Client: The target is a single-stranded DNA-binding protein from Lactobacillaceae.

Target sequence: MINIVALTGRLTKDIELRYTANGSAVSSFTLAVNRQFTNRNGDREADFINCVIWRKAAENLAKYTHKGSLIGLDGRVQTRTYENSEGKRMYITEIVVNNFSLLEPKPKGQGDPDVTDNDLPF

Starting minibinder: SLEEEMERLAREFIRKVFKVVAREGLNDGQVIIIDSKARVTMKNFLDENGEPFAEIQRLLREFEEKVAAL

The predicted pose of the binder on its target:
């Protein structure tokens, strides 16, 4: 069945690439997604969404973004497991990213609004 | 398959929405959820007056029509 989520949000830190034994790039990162409303204390809360991105998309994300970059992404919700130091099975829910878009507006209204459509090699 | 076509349409819709978001400088924290029946839930796609952004609503209607035609 369809399993598609799309989010806009900001990177909480610079993308760090790692590589598998087969040479495939991968990055696990967190996307801060602001909620629409402030809480009772007047603070705007955010959801911190675990994401993973692979191969060329991961390399491009690292190349074109930095901490605080505004991006849009789409992907699939997935769970995985690991055992903690006490041997307990833990579950992590994450978005496996399929595509991303840079959403930062260009300074001073550059005259090429379609640049974001064709600028990424994927 | 029908599922593959629905996924293709959904990703095309998302791509078009993100082009509008980038062009118009819409607020961050926008969310699209497409469920197993291709039903769409969207949050925070609002104009400066707090109204649903018209071009994104048009893209949603186009997607819904394409899915209904499958």
């Amino acid at each position: 069945m369809i399993n598609i989520v799309a989010l806009t949000g900001r990177l909480t830190k610079d993308i760090e690439l790692r590589y598998t034994a087969n040479g495939s790039a991968v990055s696990s990162f967190t996307l801060a997604v602001n909620r629409q409303f402030t809480n009772r204390n007047g603070d705007r809360e955010a959801d911190f969404i675990n994401c993973v991105i692979w191969r060329k998309a991961a390399e491009n994300l690292a190349k074109y973004t930095h901490k605080g970059s505004l991006i849009g992404l789409d992907g699939r919700v997935q769970t995985r497991t690991y055992e903690n130091s006490e041997g307990k099975r833990m579950y992590i829910t994450e978005i496996v990213v399929n595509n991303f878009s840079l959403l930062e507006p260009k300074p001073k209204g550059q005259g090429d609004p379609d640049v974001t459509d064709n600028d990424l090699p994927f | 398959s029908l599922e593959e076509e629905m996924e293709r349409l959904a990703r095309e819709f998302i791509r078009k929405v993100f082009k509008v978001v980038a062009r118009e400088g819409l607020n961050d924290g926008q969310v699209i959820i497409i469920d197993s029946k291709a039903r769409v839930t969207m949050k925070n796609f609002l104009d400066e007056n707090g109204e649903p952004f018209a071009e994104i609503q048009r893209l949603l209607r186009e997607f819904e029509e394409k899915v209904a035609a499958l």

Consultant: Every structure and binding effect discussed here is computed rather than measured.

Client: Does M6W/E7D in the binder impair binding to the target?

Consultant: Yes, predicted binding is impaired, so the starting design remains our reference. In the binder's first helix, M6 rests against target I2, and E7 against target I2 and I4. The variant has no reliable pose. A bulky tryptophan may crowd this patch, or the shorter aspartate may fall short of it.

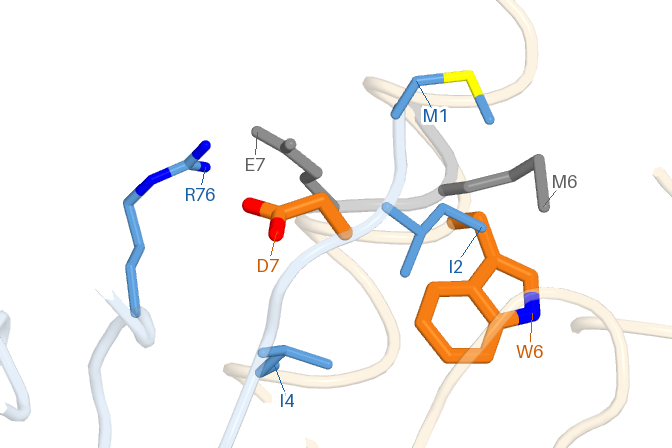
M6W/E7D near target M1, I2, I4 and R76, with old side chains gray, new ones orange and target residues blue. Here and below, any dashes link polar atoms that lie close in one sampled model; the text goes by what most predictions agree on, which may be fewer bonds.

Client: Does Q30S leave binding unchanged?

Consultant: Yes, essentially unchanged in the prediction, and the reference stays. Binder loop residue Q30 hydrogen-bonds to target T8 through its backbone and also lies against it. Serine gives up the packing but keeps the bonds, suggesting that the backbone matters more here.

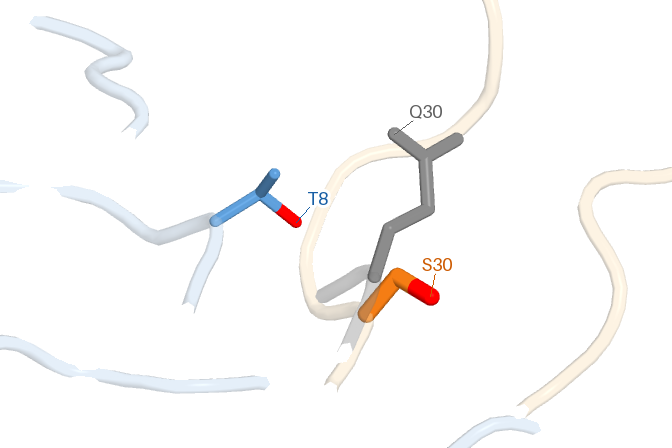
Q30S beside target T8.

Client: Tell me what D28Y/D35Y does to affinity.

Consultant: It lowers predicted affinity, and no dependable pose emerges. Binder loop residue D28 had a salt bridge to target R10, a hydrogen bond to target N34 and contact with target L70, whereas D35, in the first strand, only grazed target I2. Tyrosine cannot form that salt bridge and needs more room, but either mutation could be responsible.

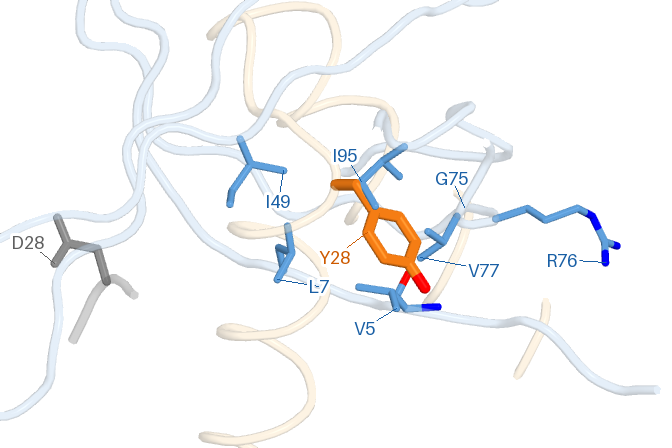
D28Y, laid onto the earlier design's pose, with target V5, L7, I49, R76 and I95.

Client: Is R11F/V21W a gain-of-affinity pair?

Consultant: No, it reduces predicted affinity. On the binder's first helix, R11 formed a salt bridge with target D74 and touched target N98, though it sat near the like charge of target R76. V21 leaned on target L103. The variant's placement is uncertain, so lost charge pairing and excess aromatic bulk are only possible explanations.

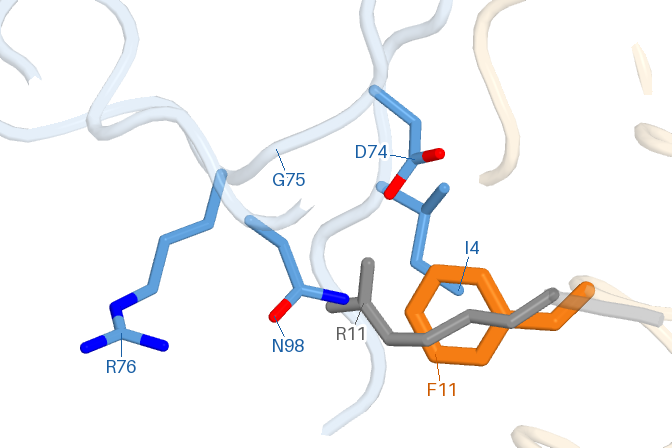
R11F near target I4, D74, R76 and N98.

Client: Is binding lower or higher after A22K?

Consultant: Much higher, as modelled, and this becomes the reference. Alanine, late in the binder's first helix, touched only target L103. Lysine lies along both L102 and L103 and hydrogen-bonds to the L102 backbone, so its long carbon chain and amino tip both appear useful. Elsewhere, binder D28 gains a hydrogen bond to the target N34 backbone, while binder M6 leaves target I2.

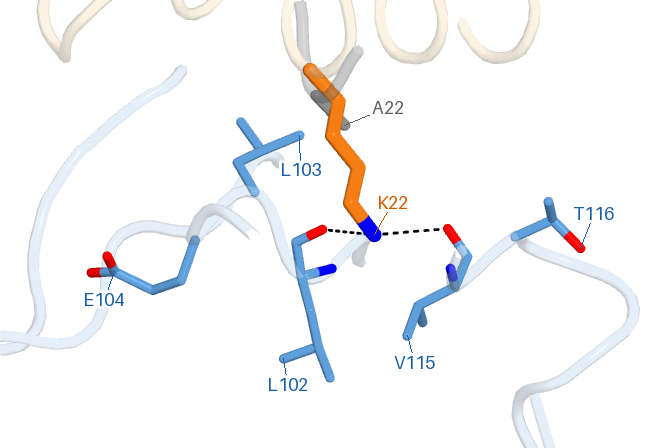
A22K beside target L102, L103 and E104.

Client: Does L26M/D28N impair binding?

Consultant: No, it improves predicted binding, and both loop mutations carry forward. Binder L26 hardly reached target L70, and methionine finds no lasting contact. Binder N28 keeps the aspartate's packing on target G9 and N34 and its hydrogen bonds to N34, while adding contact with L70. Binder Q30 gains a hydrogen bond to target T8, although binder N27 loses one and V21 leaves target L103. A neutral amide may sit better beside a leucine, but neither mutation is isolated.

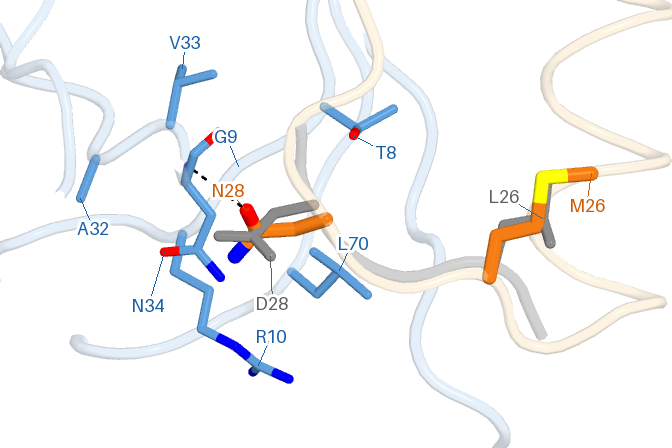
L26M/D28N near target T8, G9, R10, N34 and L70.

Client: Does S36L leave binding unchanged?

Consultant: No, computed binding goes down sharply. Binder S36, in the loop after the first strand, touches target M1 and pairs backbone to backbone with target I2. Leucine packs against both but loses that hydrogen bonding. Added hydrophobic contact apparently cannot make up for disturbing the backbone pairing.

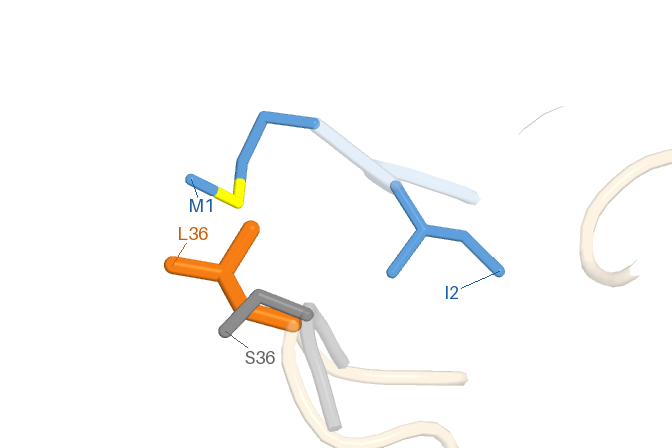
S36L beside target M1 and I2.

Client: Tell me what E3R/V31T does to affinity.

Consultant: It raises predicted affinity, giving a new reference. In the binder's first helix, E3 hydrogen-bonded to the target M1 backbone, and arginine packs against M1 instead. In the first strand, threonine keeps valine's branched shape and its contact with target L7. Binder N28 meanwhile trades its packing on target G9 and N34, and its bond to the N34 backbone, for a hydrogen bond to target R44. These shifts do not reveal which mutation helps.

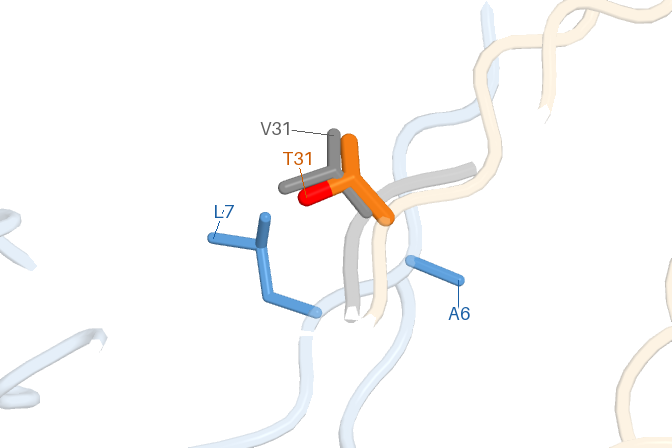
V31T beside target A6 and L7.

Client: Is K22A/G29S a gain-of-affinity pair?

Consultant: No, it greatly reduces predicted affinity and leaves no trustworthy pose. In the current reference, binder K22 rests on target L103 and forms a salt bridge with target D117, which alanine cannot do. Binder loop residue G29 just brushes target T8, V33 and N34. Serine might crowd that spot or restrict a bend that glycine allows, but the effects cannot be separated.

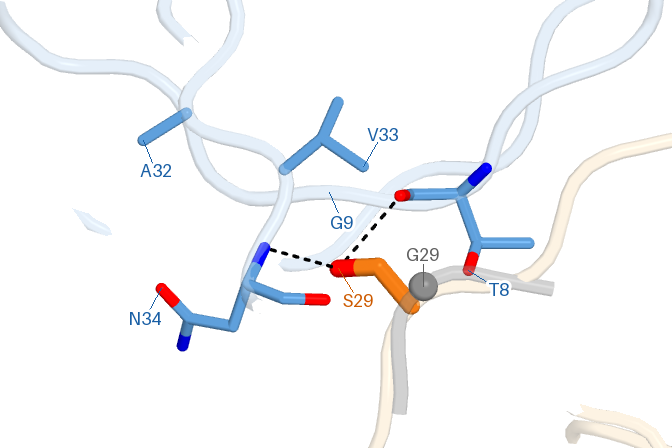
G29S near target T8, G9, V33 and N34.

Client: Is binding lower or higher after K22E?

Consultant: Far lower, by prediction. Glutamate still touches target L103, but the salt bridge to target D117 is gone, and a negative charge is probably unwelcome near that aspartate. Binder N28 also swings from target R44 back to G9 and N34.

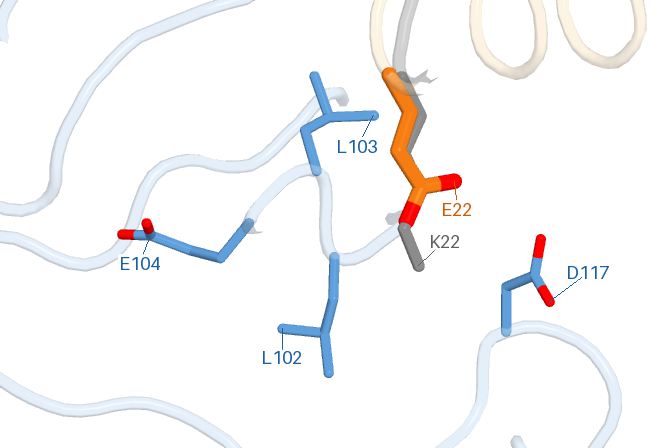
K22E with target L102, L103, E104 and D117.

Client: Does K22A/N28G impair binding?

Consultant: No, predicted binding is left about intact, and the reference stays. Binder A22 keeps contact with target L103 without the D117 salt bridge, and binder G28 loses the hydrogen bond to target R44. However, binder G29 now bonds to target T8 through its backbone, so a more flexible loop may compensate. The lysine is evidently dispensable in this setting, which casts suspicion on G29S in the earlier pair.

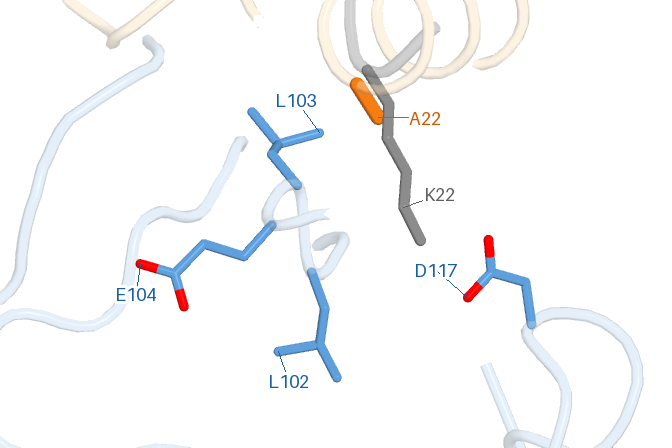
K22A with target L102, L103, E104 and D117.

Client: Does Q30K/I32T leave binding unchanged?

Consultant: No, modelled binding drops steeply, with no convincing pose. Binder Q30 engaged target T8 through both backbone and side chain, while I32, in the first strand, paired with the target A6 backbone and packed against that residue. Threonine may be too small and polar for that contact, or lysine may suit T8 poorly.

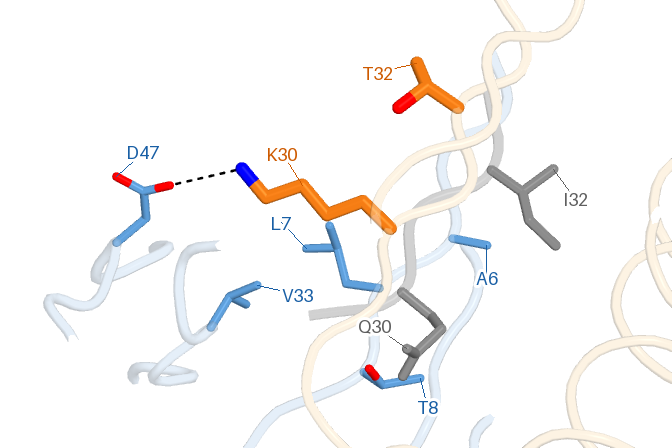
Q30K/I32T near target A6, L7, T8, V33 and D47.

Client: Tell me what Q30P/S36D does to affinity.

Consultant: It lowers predicted affinity greatly. Binder P30 loses the hydrogen bonds to target T8 and only skims that strand, and binder F18 loses its T8 contact too. Binder D36 keeps serine's contact with target M1 and backbone pairing with I2. Proline, which has no backbone NH to donate, is the likelier cause, though the aspartate's charge could contribute.

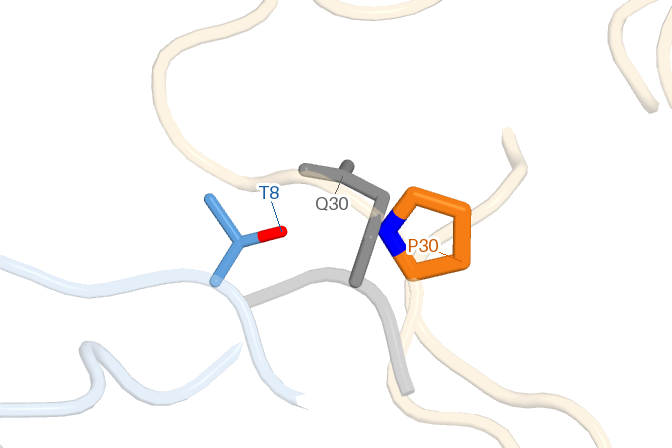
Q30P beside target T8.

Client: Is K22F a gain-of-affinity mutation?

Consultant: No, it reduces predicted affinity. The ring spreads over target L103, E104 and P105, but cannot form the salt bridge with D117, and binder N28 lets go of target R44. Broader packing seems a poor substitute for these polar contacts.

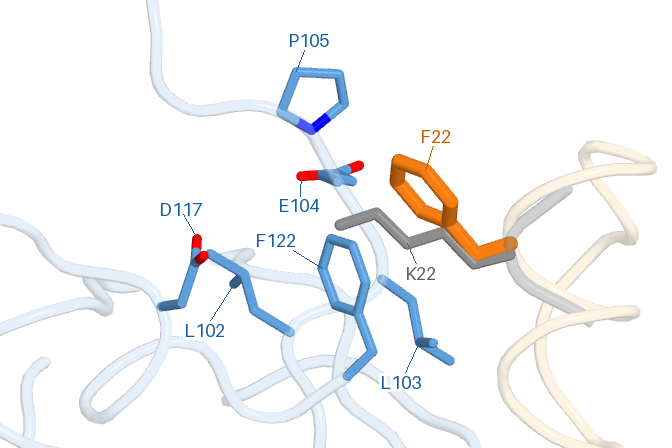
K22F with target L103, E104, P105 and D117.

Client: Is binding lower or higher after I14M?

Consultant: Much lower in the prediction. Binder I14, midway along the first helix, sits against target A6 and D74. Methionine keeps both and reaches target I4 as well, while binder N28 loses target R44. The contacts hardly explain so large a drop; perhaps the compact, branched isoleucine seats the helix better.

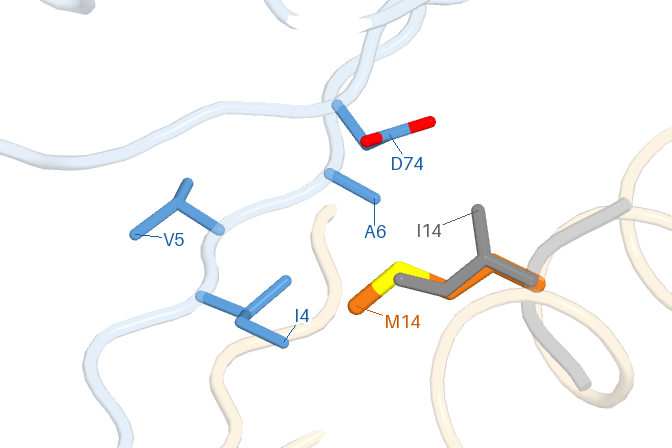
I14M near target I4, V5, A6 and D74.

Client: Does K22E/A38F impair binding?

Consultant: Yes, predicted binding is severely impaired. Binder E22 again touches target L103 without bridging to D117. In the binder's second strand, F38 packs against target I2, which alanine scarcely reached. K22E alone is already very costly, and the added packing does not rescue it.

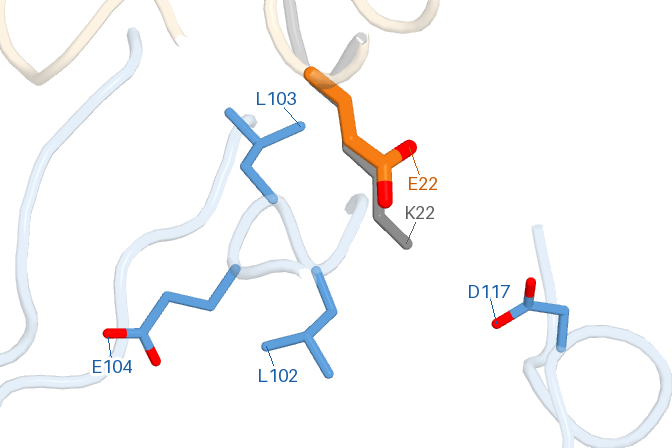
K22E with target L102, L103, E104 and D117.

Client: Does R11M/I14L leave binding unchanged?

Consultant: No, computed binding falls a long way. Binder R11 by now lies only loosely near target D74, N98 and N99, and methionine contacts target I4 instead. Binder L14 retains target A6 and D74, while N28 again loses target R44. As with I14M, the local contacts explain little. Isoleucine's shape may matter, but R11M could share the blame.

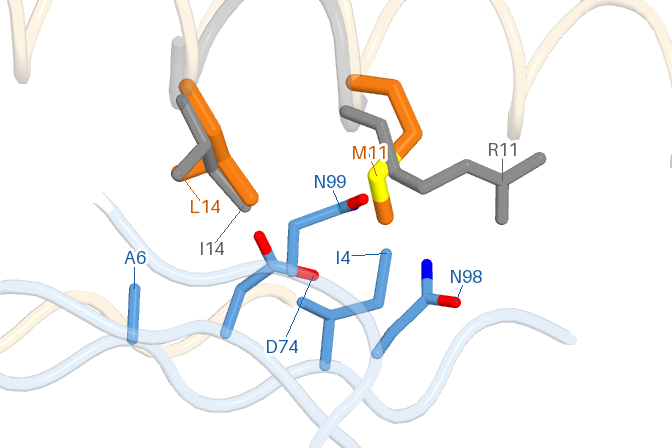
R11M/I14L near target I4, A6, D74, N98 and N99.

Client: Tell me what V21L/S36M does to affinity.

Consultant: It lowers predicted affinity substantially. Binder V21 lightly touched target T8 and L103, and leucine grazes only T8. Binder M36 stays against target M1 but loses the backbone pairing with I2. That echoes S36L and suggests that large hydrophobic side chains disturb this spot, although V21L may contribute.

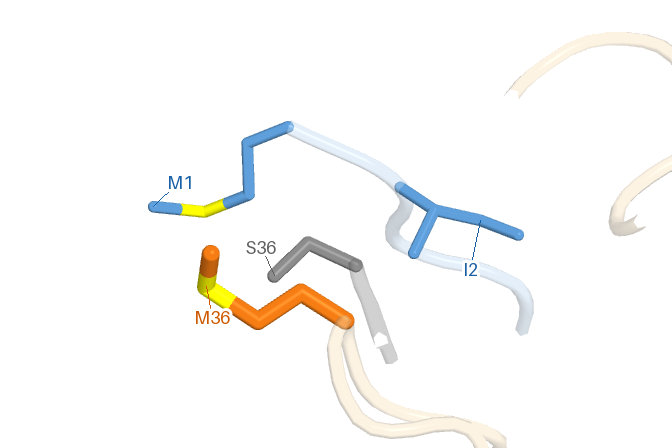
S36M beside target M1 and I2.

Client: Which design is best overall?

Consultant: The one carrying E3R/A22K/L26M/D28N/V31T. It is predicted to bind far better than the start, with a confidently modelled interface.

Final sequence: SLREEMERLAREFIRKVFKVVKREGMNNGQTIIIDSKARVTMKNFLDENGEPFAEIQRLLREFEEKVAAL

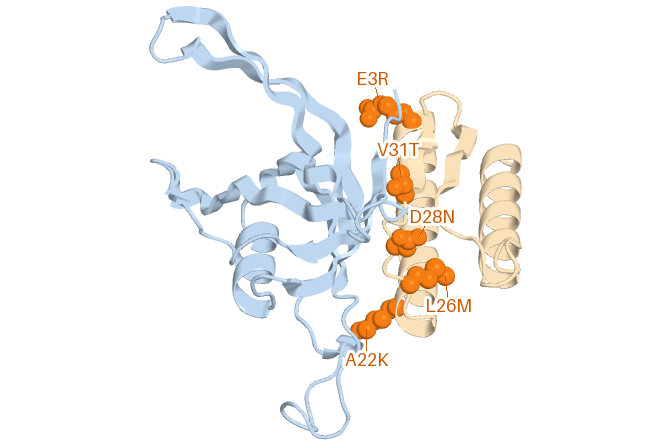
The whole final complex, with the target pale blue, the binder pale orange and side chains that differ from the start as orange spheres.

Client: What does this target want from a binder?

Consultant: The predictions favor a binder that extends the target's sheet, with the backbones of Q30, I32, I34 and S36 pairing with target T8, A6, I4 and I2. Position 30 accepts glutamine or serine, position 36 does best staying small, and branched T31 rests on target L7.

They also favor a helix lying alongside. Binder I14 sits on target A6 and D74, and F18, never varied, covers target T8, G72, L73 and S101. Binder R3 packs on target M1, and E7 touches target I2 and forms a salt bridge with R76. Lysine at 22 offers packing on target L103 and a positive charge for D117, though alanine is tolerated together with N28G. In the binder's loop, N27 meets target L70 and neutral N28 bonds to target R44, with glycine the safer choice at 29.

The predictions argue against an acid at 22, large hydrophobic residues at 36, replacing I14 and, less certainly, proline at 30. None of the designs with an added aromatic residue improves, and extra packing repeatedly fails to offset lost hydrogen bonds or charge pairing.